# Designing a minibinder for an archaeal DUF47 protein

The target is a DUF47 family protein from a Candidatus Woesearchaeota archaeon, and the sequence shown may be a single domain of it. The site is almost entirely helical, with leucines and valines set among polar and charged side chains.

Target sequence: MQIHDSLKRQEMSKKITRIVQSWVQDMLHDVEKAIRDLQNGSDGKAKEVIHDFIAKDEKELVLIEAQVRLDEHDQGLLRQNSDVITLKQLAELALLELDNKEEKAALVLLQKMQMLAAEVEEVEMSML

Starting binder, 92 residues: MSEEELEEIKREADELEDRAGDVLEDPDVDDETLAEVFVEVADAARDVFRLARSASSEDSRPLRRIARDLAFVAYGLALGRLLRRRRRRRRR

All structures and changes in binding described here come from computation, and none is measured in the laboratory. Each design alters the template, meaning the best binder so far, and is compared with it. The binder meets the site with its second and third helices. Residues belong to the binder unless identified as the target's.

## Polar contacts of helix 3

The first design is Ser57Asn/Arg81Lys, and the predicted verdict is an equivalent binder. Ser57 has no steady partner, while Asn57 grazes target Asn100. Lys81 only brushes target Ser82, to which arginine makes a hydrogen bond. The template stays, as it does whenever a design fails to improve on it.

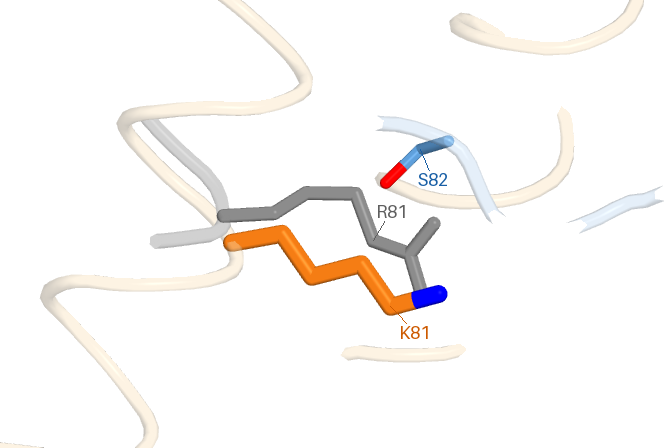
Arg81Lys beside target Ser82, with the old side chain gray, the new one orange and the target's residues blue. These views use one predicted model apiece and draw its polar contacts as dashes; some don't hold up in repeat predictions, and the text doesn't count them.

Introduced into the template, Arg64Glu produces a large loss in predicted binding. Arg64 lies against target Leu96, Glu97 and Asn100, forming a salt bridge with the glutamate and a hydrogen bond with the asparagine. The variant cannot be placed reliably, plausibly because attraction to target Glu97 becomes repulsion.

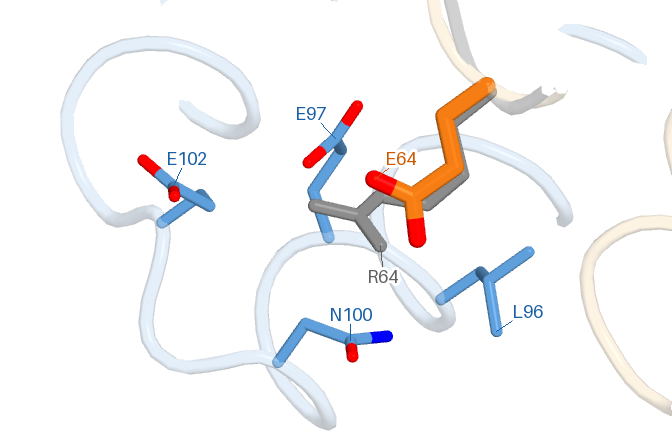
Arg64Glu laid onto the earlier design's pose, near target Leu96, Glu97, Asn100 and Glu102.

## The middle of helix 3

Following Tyr75Ile, the target is expected to be bound far worse than by the template. Isoleucine keeps target Lys112 and Leu116 but trades target Thr86 for Leu90, while binder Phe72, Ala78 and Leu82 each lose a contact. A side chain that branches next to the backbone may seat the helix poorly.

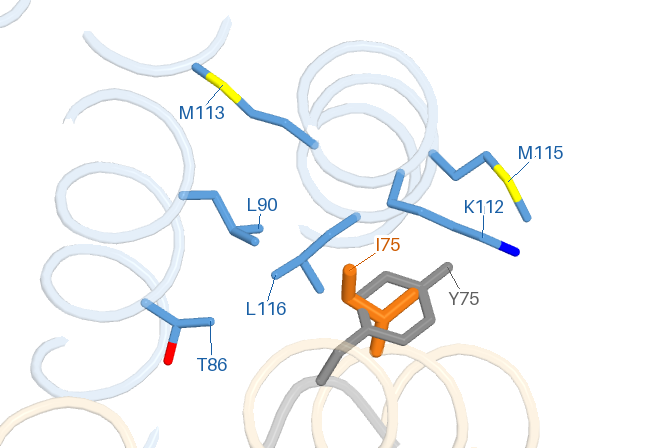
Tyr75Ile among target Thr86, Leu90, Lys112 and Leu116.

For Phe72Tyr, the computed verdict is an impaired binder. Both rings touch target Leu109 and Lys112, but tyrosine loses target Leu90. Its hydroxyl may be awkward among these leucines, and gains elsewhere, including a salt bridge from Arg68 to target Glu97, do not compensate.

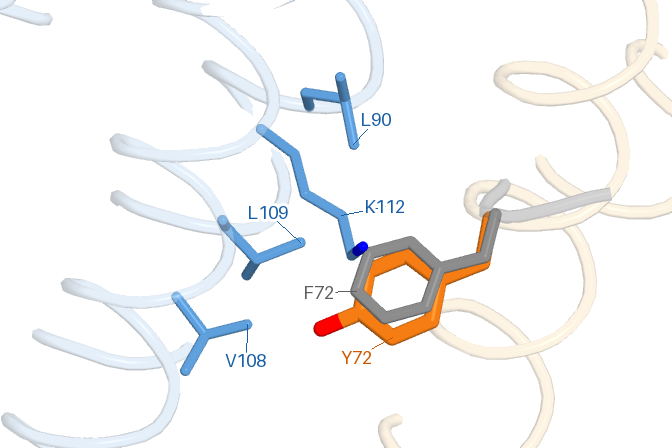
Phe72Tyr with target Leu90, Val108, Leu109 and Lys112.

Placed in the template, Tyr75Phe produces a gain in predicted binding. The ring keeps target Lys112 and Leu116 and exchanges polar target Thr86 for Met115, a reasonable partner for a nonpolar ring. Farther away, Glu32 gains a hydrogen bond to target His73, so the benefit need not be wholly local. This design becomes the template.

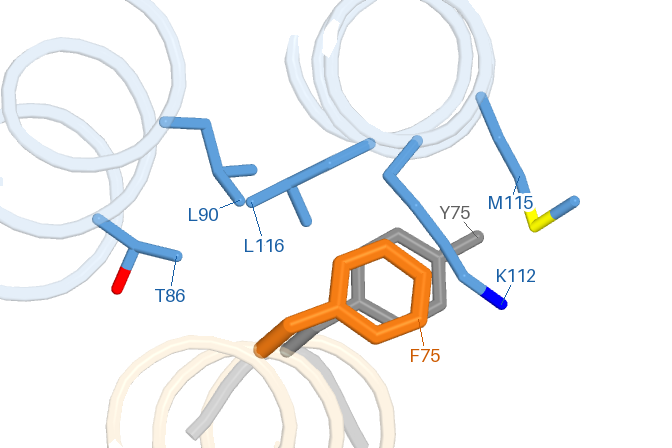
Tyr75Phe with target Thr86, Lys112, Met115 and Leu116.

## Across the two contact helices

After Ala52Lys, modelled binding is far worse than the template's. Ala52, on helix 2, only just reaches target Leu96, and the variant has no dependable bound arrangement. A long, charged side chain may not fit beside that leucine.

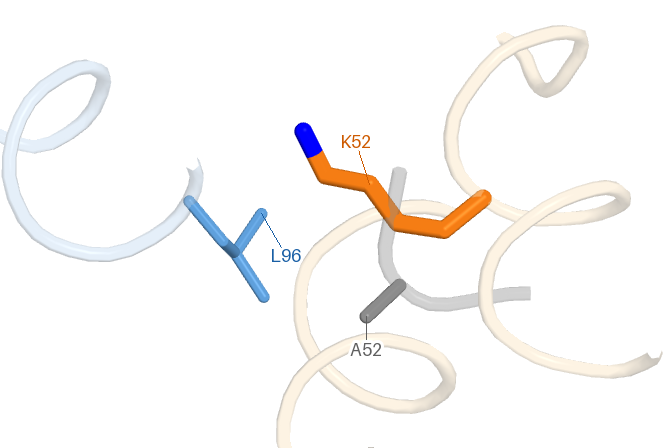
Ala52Lys next to target Leu96.

The Glu32Asp/Phe75Gln design is predicted to be an equivalent binder. Asp32 preserves the hydrogen bonds to target His73 and Gln75. Binder Gln75 retains target Lys112 and Leu116, touching target Thr86 in place of Met115. Position 75 thus seems not to require a ring, although neither change is tested alone. The template keeps Glu32 and Phe75.

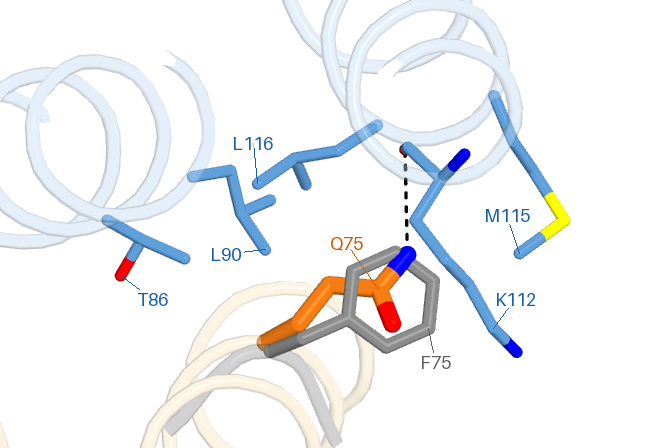
Phe75Gln among target Thr86, Lys112, Met115 and Leu116.

Introduced together, Arg64Asn/Phe75Met produce a large loss in computed binding. No trustworthy complex emerges, so the new contacts are unknown. Asparagine cannot replace arginine's salt bridge to target Glu97, which recalls Arg64Glu, but methionine may share the responsibility.

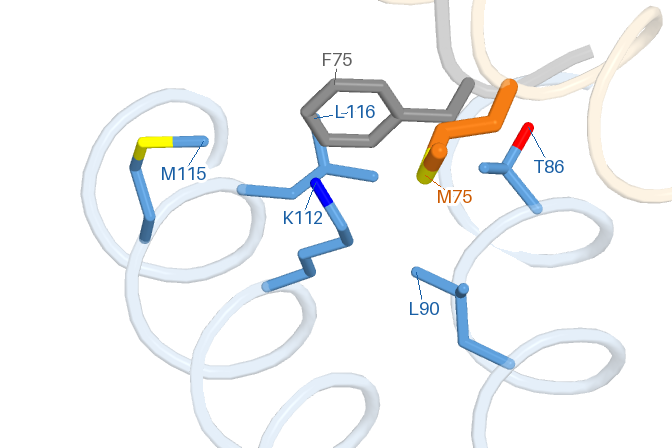
Phe75Met near target Lys112, Met115 and Leu116.

Following Phe38Met, the target is predicted to be bound less well. The ring on helix 2 covers target Ser82 and Ile85, whereas methionine reaches only the serine. A flexible chain probably covers this patch less effectively than a broad ring, and new salt bridges elsewhere do not make up the difference.

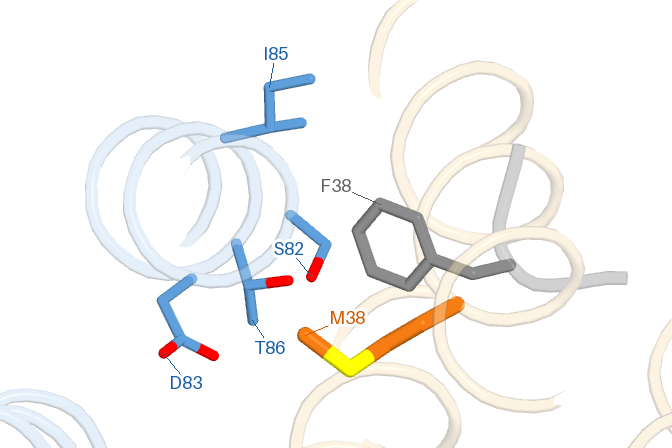
Phe38Met facing target Ser82, Asp83, Ile85 and Thr86.

## Along the face of helix 3

For Leu79Lys, the predicted verdict is a greatly impaired binder. Leucine rests against target Glu119, and lysine keeps that contact while adding a salt bridge. Elsewhere, Glu32 loses target His73 and Arg85 loses target Val123. A new charge pair does not necessarily repay the cost of shedding water or disturbing other contacts.

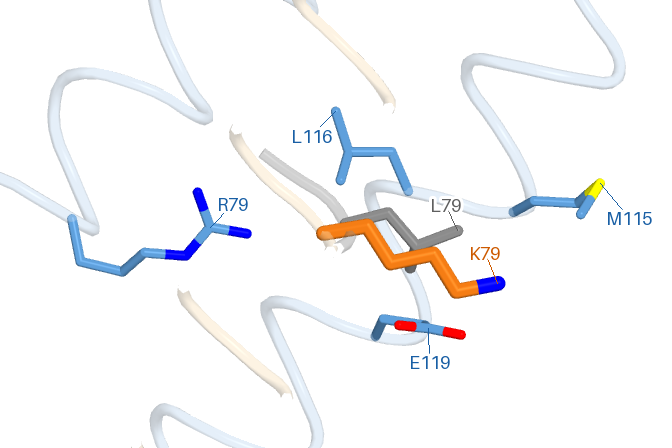
Leu79Lys near target Met115, Leu116 and Glu119.

In this template, Arg81Leu produces a large loss in modelled binding. Arginine hydrogen-bonds to target Gln75 and Ser82 and lies along target Arg79. Leucine merely skims the latter two and cannot make side-chain hydrogen bonds, which may explain the loss in this setting.

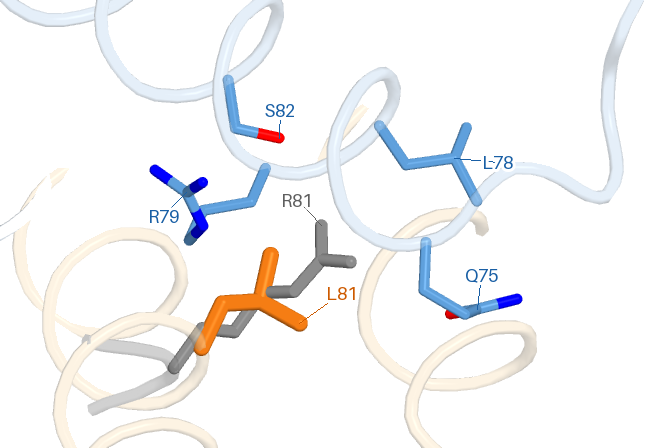
Arg81Leu with target Gln75, Leu78, Arg79 and Ser82.

With Leu79Tyr, the target is expected to be bound far more weakly. Tyrosine still touches target Glu119, but Glu32 and Arg85 lose the same contacts with target His73 and Val123 as with lysine. Both replacements are longer and more polar than leucine and may shift the binder.

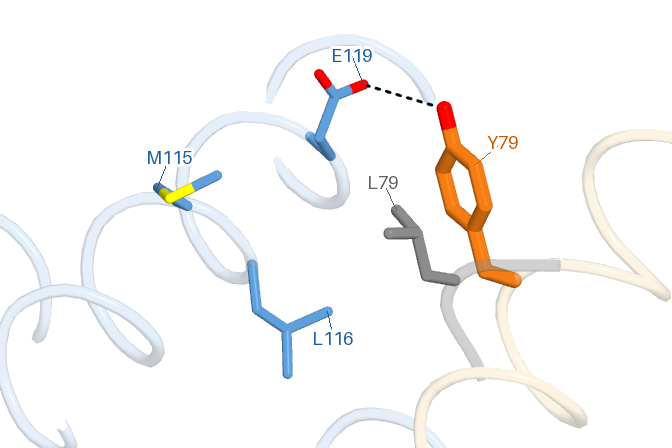
Leu79Tyr beside target Met115, Leu116 and Glu119.

The Phe72Trp design is computed to be a much poorer binder. Tryptophan keeps target Leu109 and Lys112 and adds target Val108, yet gives up target Leu90, as tyrosine does. This suggests that the space suits the smaller, unadorned phenyl ring.

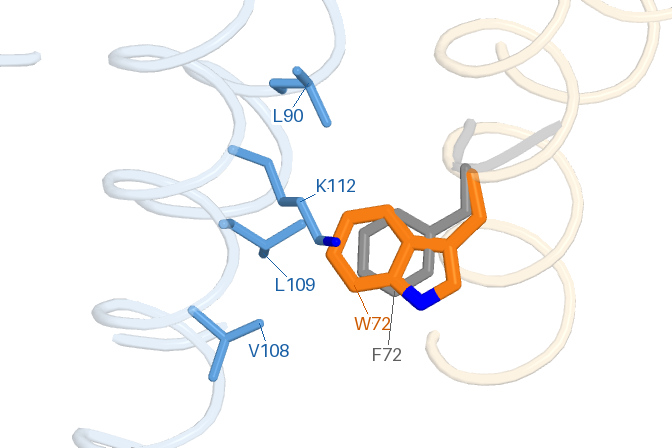
Phe72Trp among target Leu90, Val108, Leu109 and Lys112.

## The centre of helix 2 and the later turns of helix 3

Introduced into the template, Ala42Gln/Phe49Tyr produce a gain in predicted binding. Ala42 offers only a backbone hydrogen bond to target Gln89. Glutamine keeps it, lies against target Ser82 and Ile85, and hydrogen-bonds to target Thr86 and the backbone of target Ser82. Tyr49 touches target Glu92, Leu93 and Leu96, just as phenylalanine does, and Arg81 gains a salt bridge to target Asp83. An amide suits this polar patch, but neither change is isolated, so the credit belongs to the pair. Both join Phe75 in the new template.

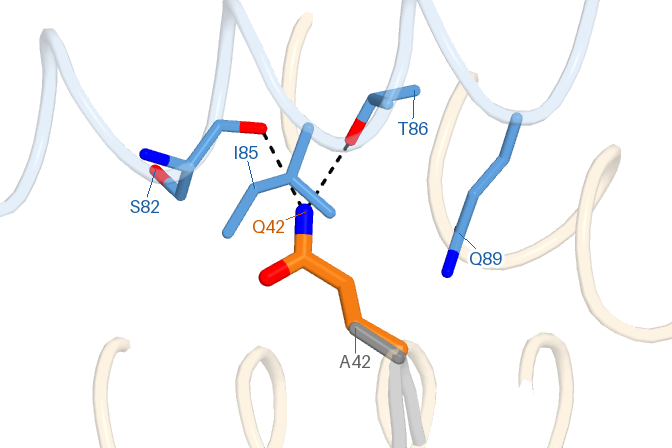
Ala42Gln with target Ser82, Ile85, Thr86 and Gln89.

Following Leu83Arg, modelled binding falls below the template's. Leu83 has no steady contact with the target, and arginine scarcely reaches target Glu119. Arg81 loses its hydrogen bond to target Ser82, but other contacts appear, leaving no clear explanation.

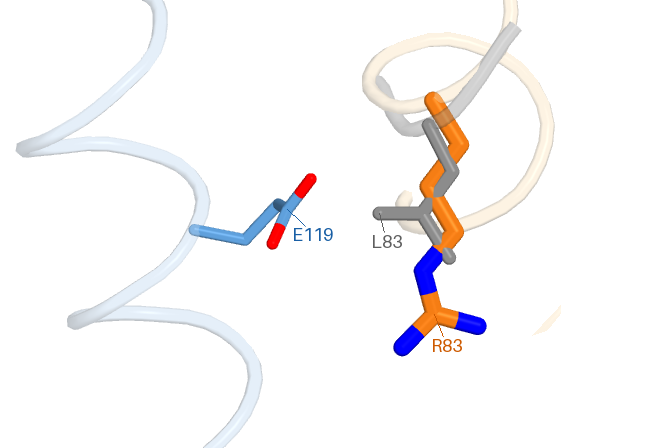
Leu83Arg near target Glu119.

For Ala45Leu/Arg81Leu, the predicted verdict is an equivalent binder. Leu45 settles against target Gln89, which alanine hardly reaches. Leu81 keeps target Arg79 but loses the polar bonds to target Ser82 and Asp83. The earlier cost of Arg81Leu therefore seems to depend on context: either the newer template or Leu45 may cushion it.

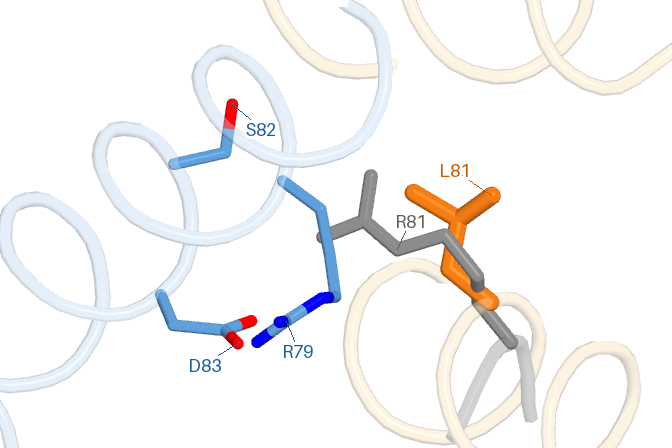
Arg81Leu beside target Arg79, Ser82 and Asp83.

Introduced alone, Ala45Leu produces no net change in computed binding. Leucine again makes fuller contact with target Gln89, while Arg64 loses its bonds to target Asn100 and Glu102, so gains and losses may cancel. Leu45 shows no independent benefit that would offset Arg81Leu, and the template retains Ala45 and Arg81.

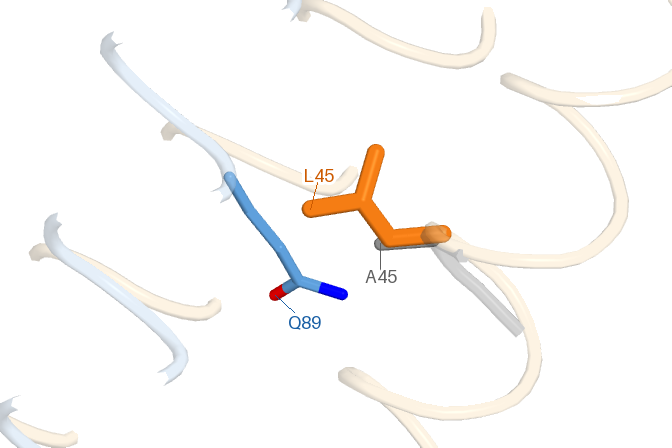
Ala45Leu facing target Gln89.

After Ala78Asp/Leu79Arg, the target is expected to be bound worse than by the template. Ala78 touches target Leu116, whereas aspartate meets target Ser82 and Asp83, bringing two negative charges together. Arginine at 79 adds a salt bridge to target Glu119 and a contact with target Met115, but Gln42 loses its hydrogen bonds to target Ser82 and Thr86. Either change could be responsible.

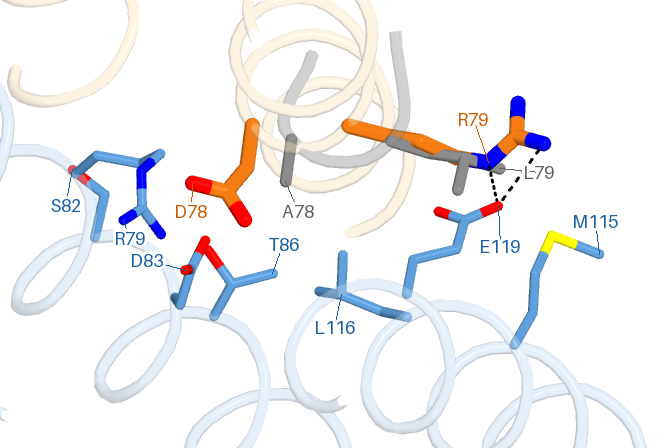
Ala78Asp/Leu79Arg with target Ser82, Asp83, Met115, Leu116 and Glu119.

## The whole interface

The best design is Ala42Gln/Phe49Tyr/Tyr75Phe. It is predicted to bind far better than the starting binder, and its interface is modelled with confidence.

Final sequence: MSEEELEEIKREADELEDRAGDVLEDPDVDDETLAEVFVEVQDAARDVYRLARSASSEDSRPLRRIARDLAFVAFGLALGRLLRRRRRRRRR

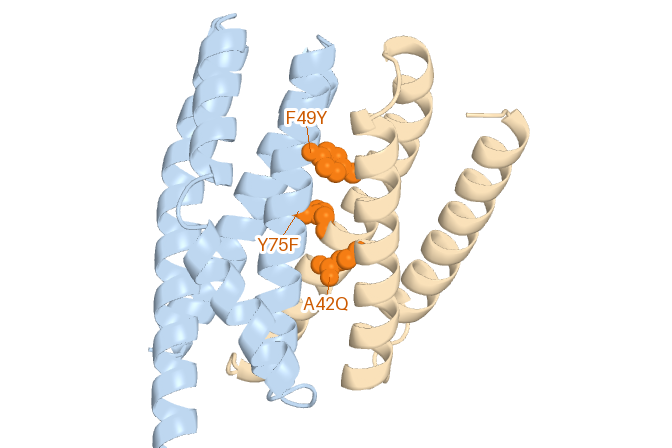
The final complex, with the target pale blue, the binder pale orange and the side chains of Ala42Gln/Phe49Tyr/Tyr75Phe as orange spheres.

On helix 2, the predictions favor phenylalanine at 38 against target Ser82, together with glutamine at 42 and tyrosine at 49 as a pair. The glutamine supplies hydrogen bonds around target Thr86, and the tyrosine covers target Leu93 and Leu96.

On helix 3, they favor a long, positive arginine at 64 facing target Glu97, phenylalanine at 72 against target Leu109 and Lys112, and leucine at 79 beside target Glu119. Position 75 does better with phenylalanine than with tyrosine or isoleucine, though glutamine appears tolerable. Arginine is the safer choice at 81, even if its importance varies with context.

The predictions argue against an acid at 64, larger rings at 72, methionine at 38, lysine at 52 and tyrosine at 79. They also discourage adding positive charge at 79 or 83, however inviting target Glu119 looks as a partner.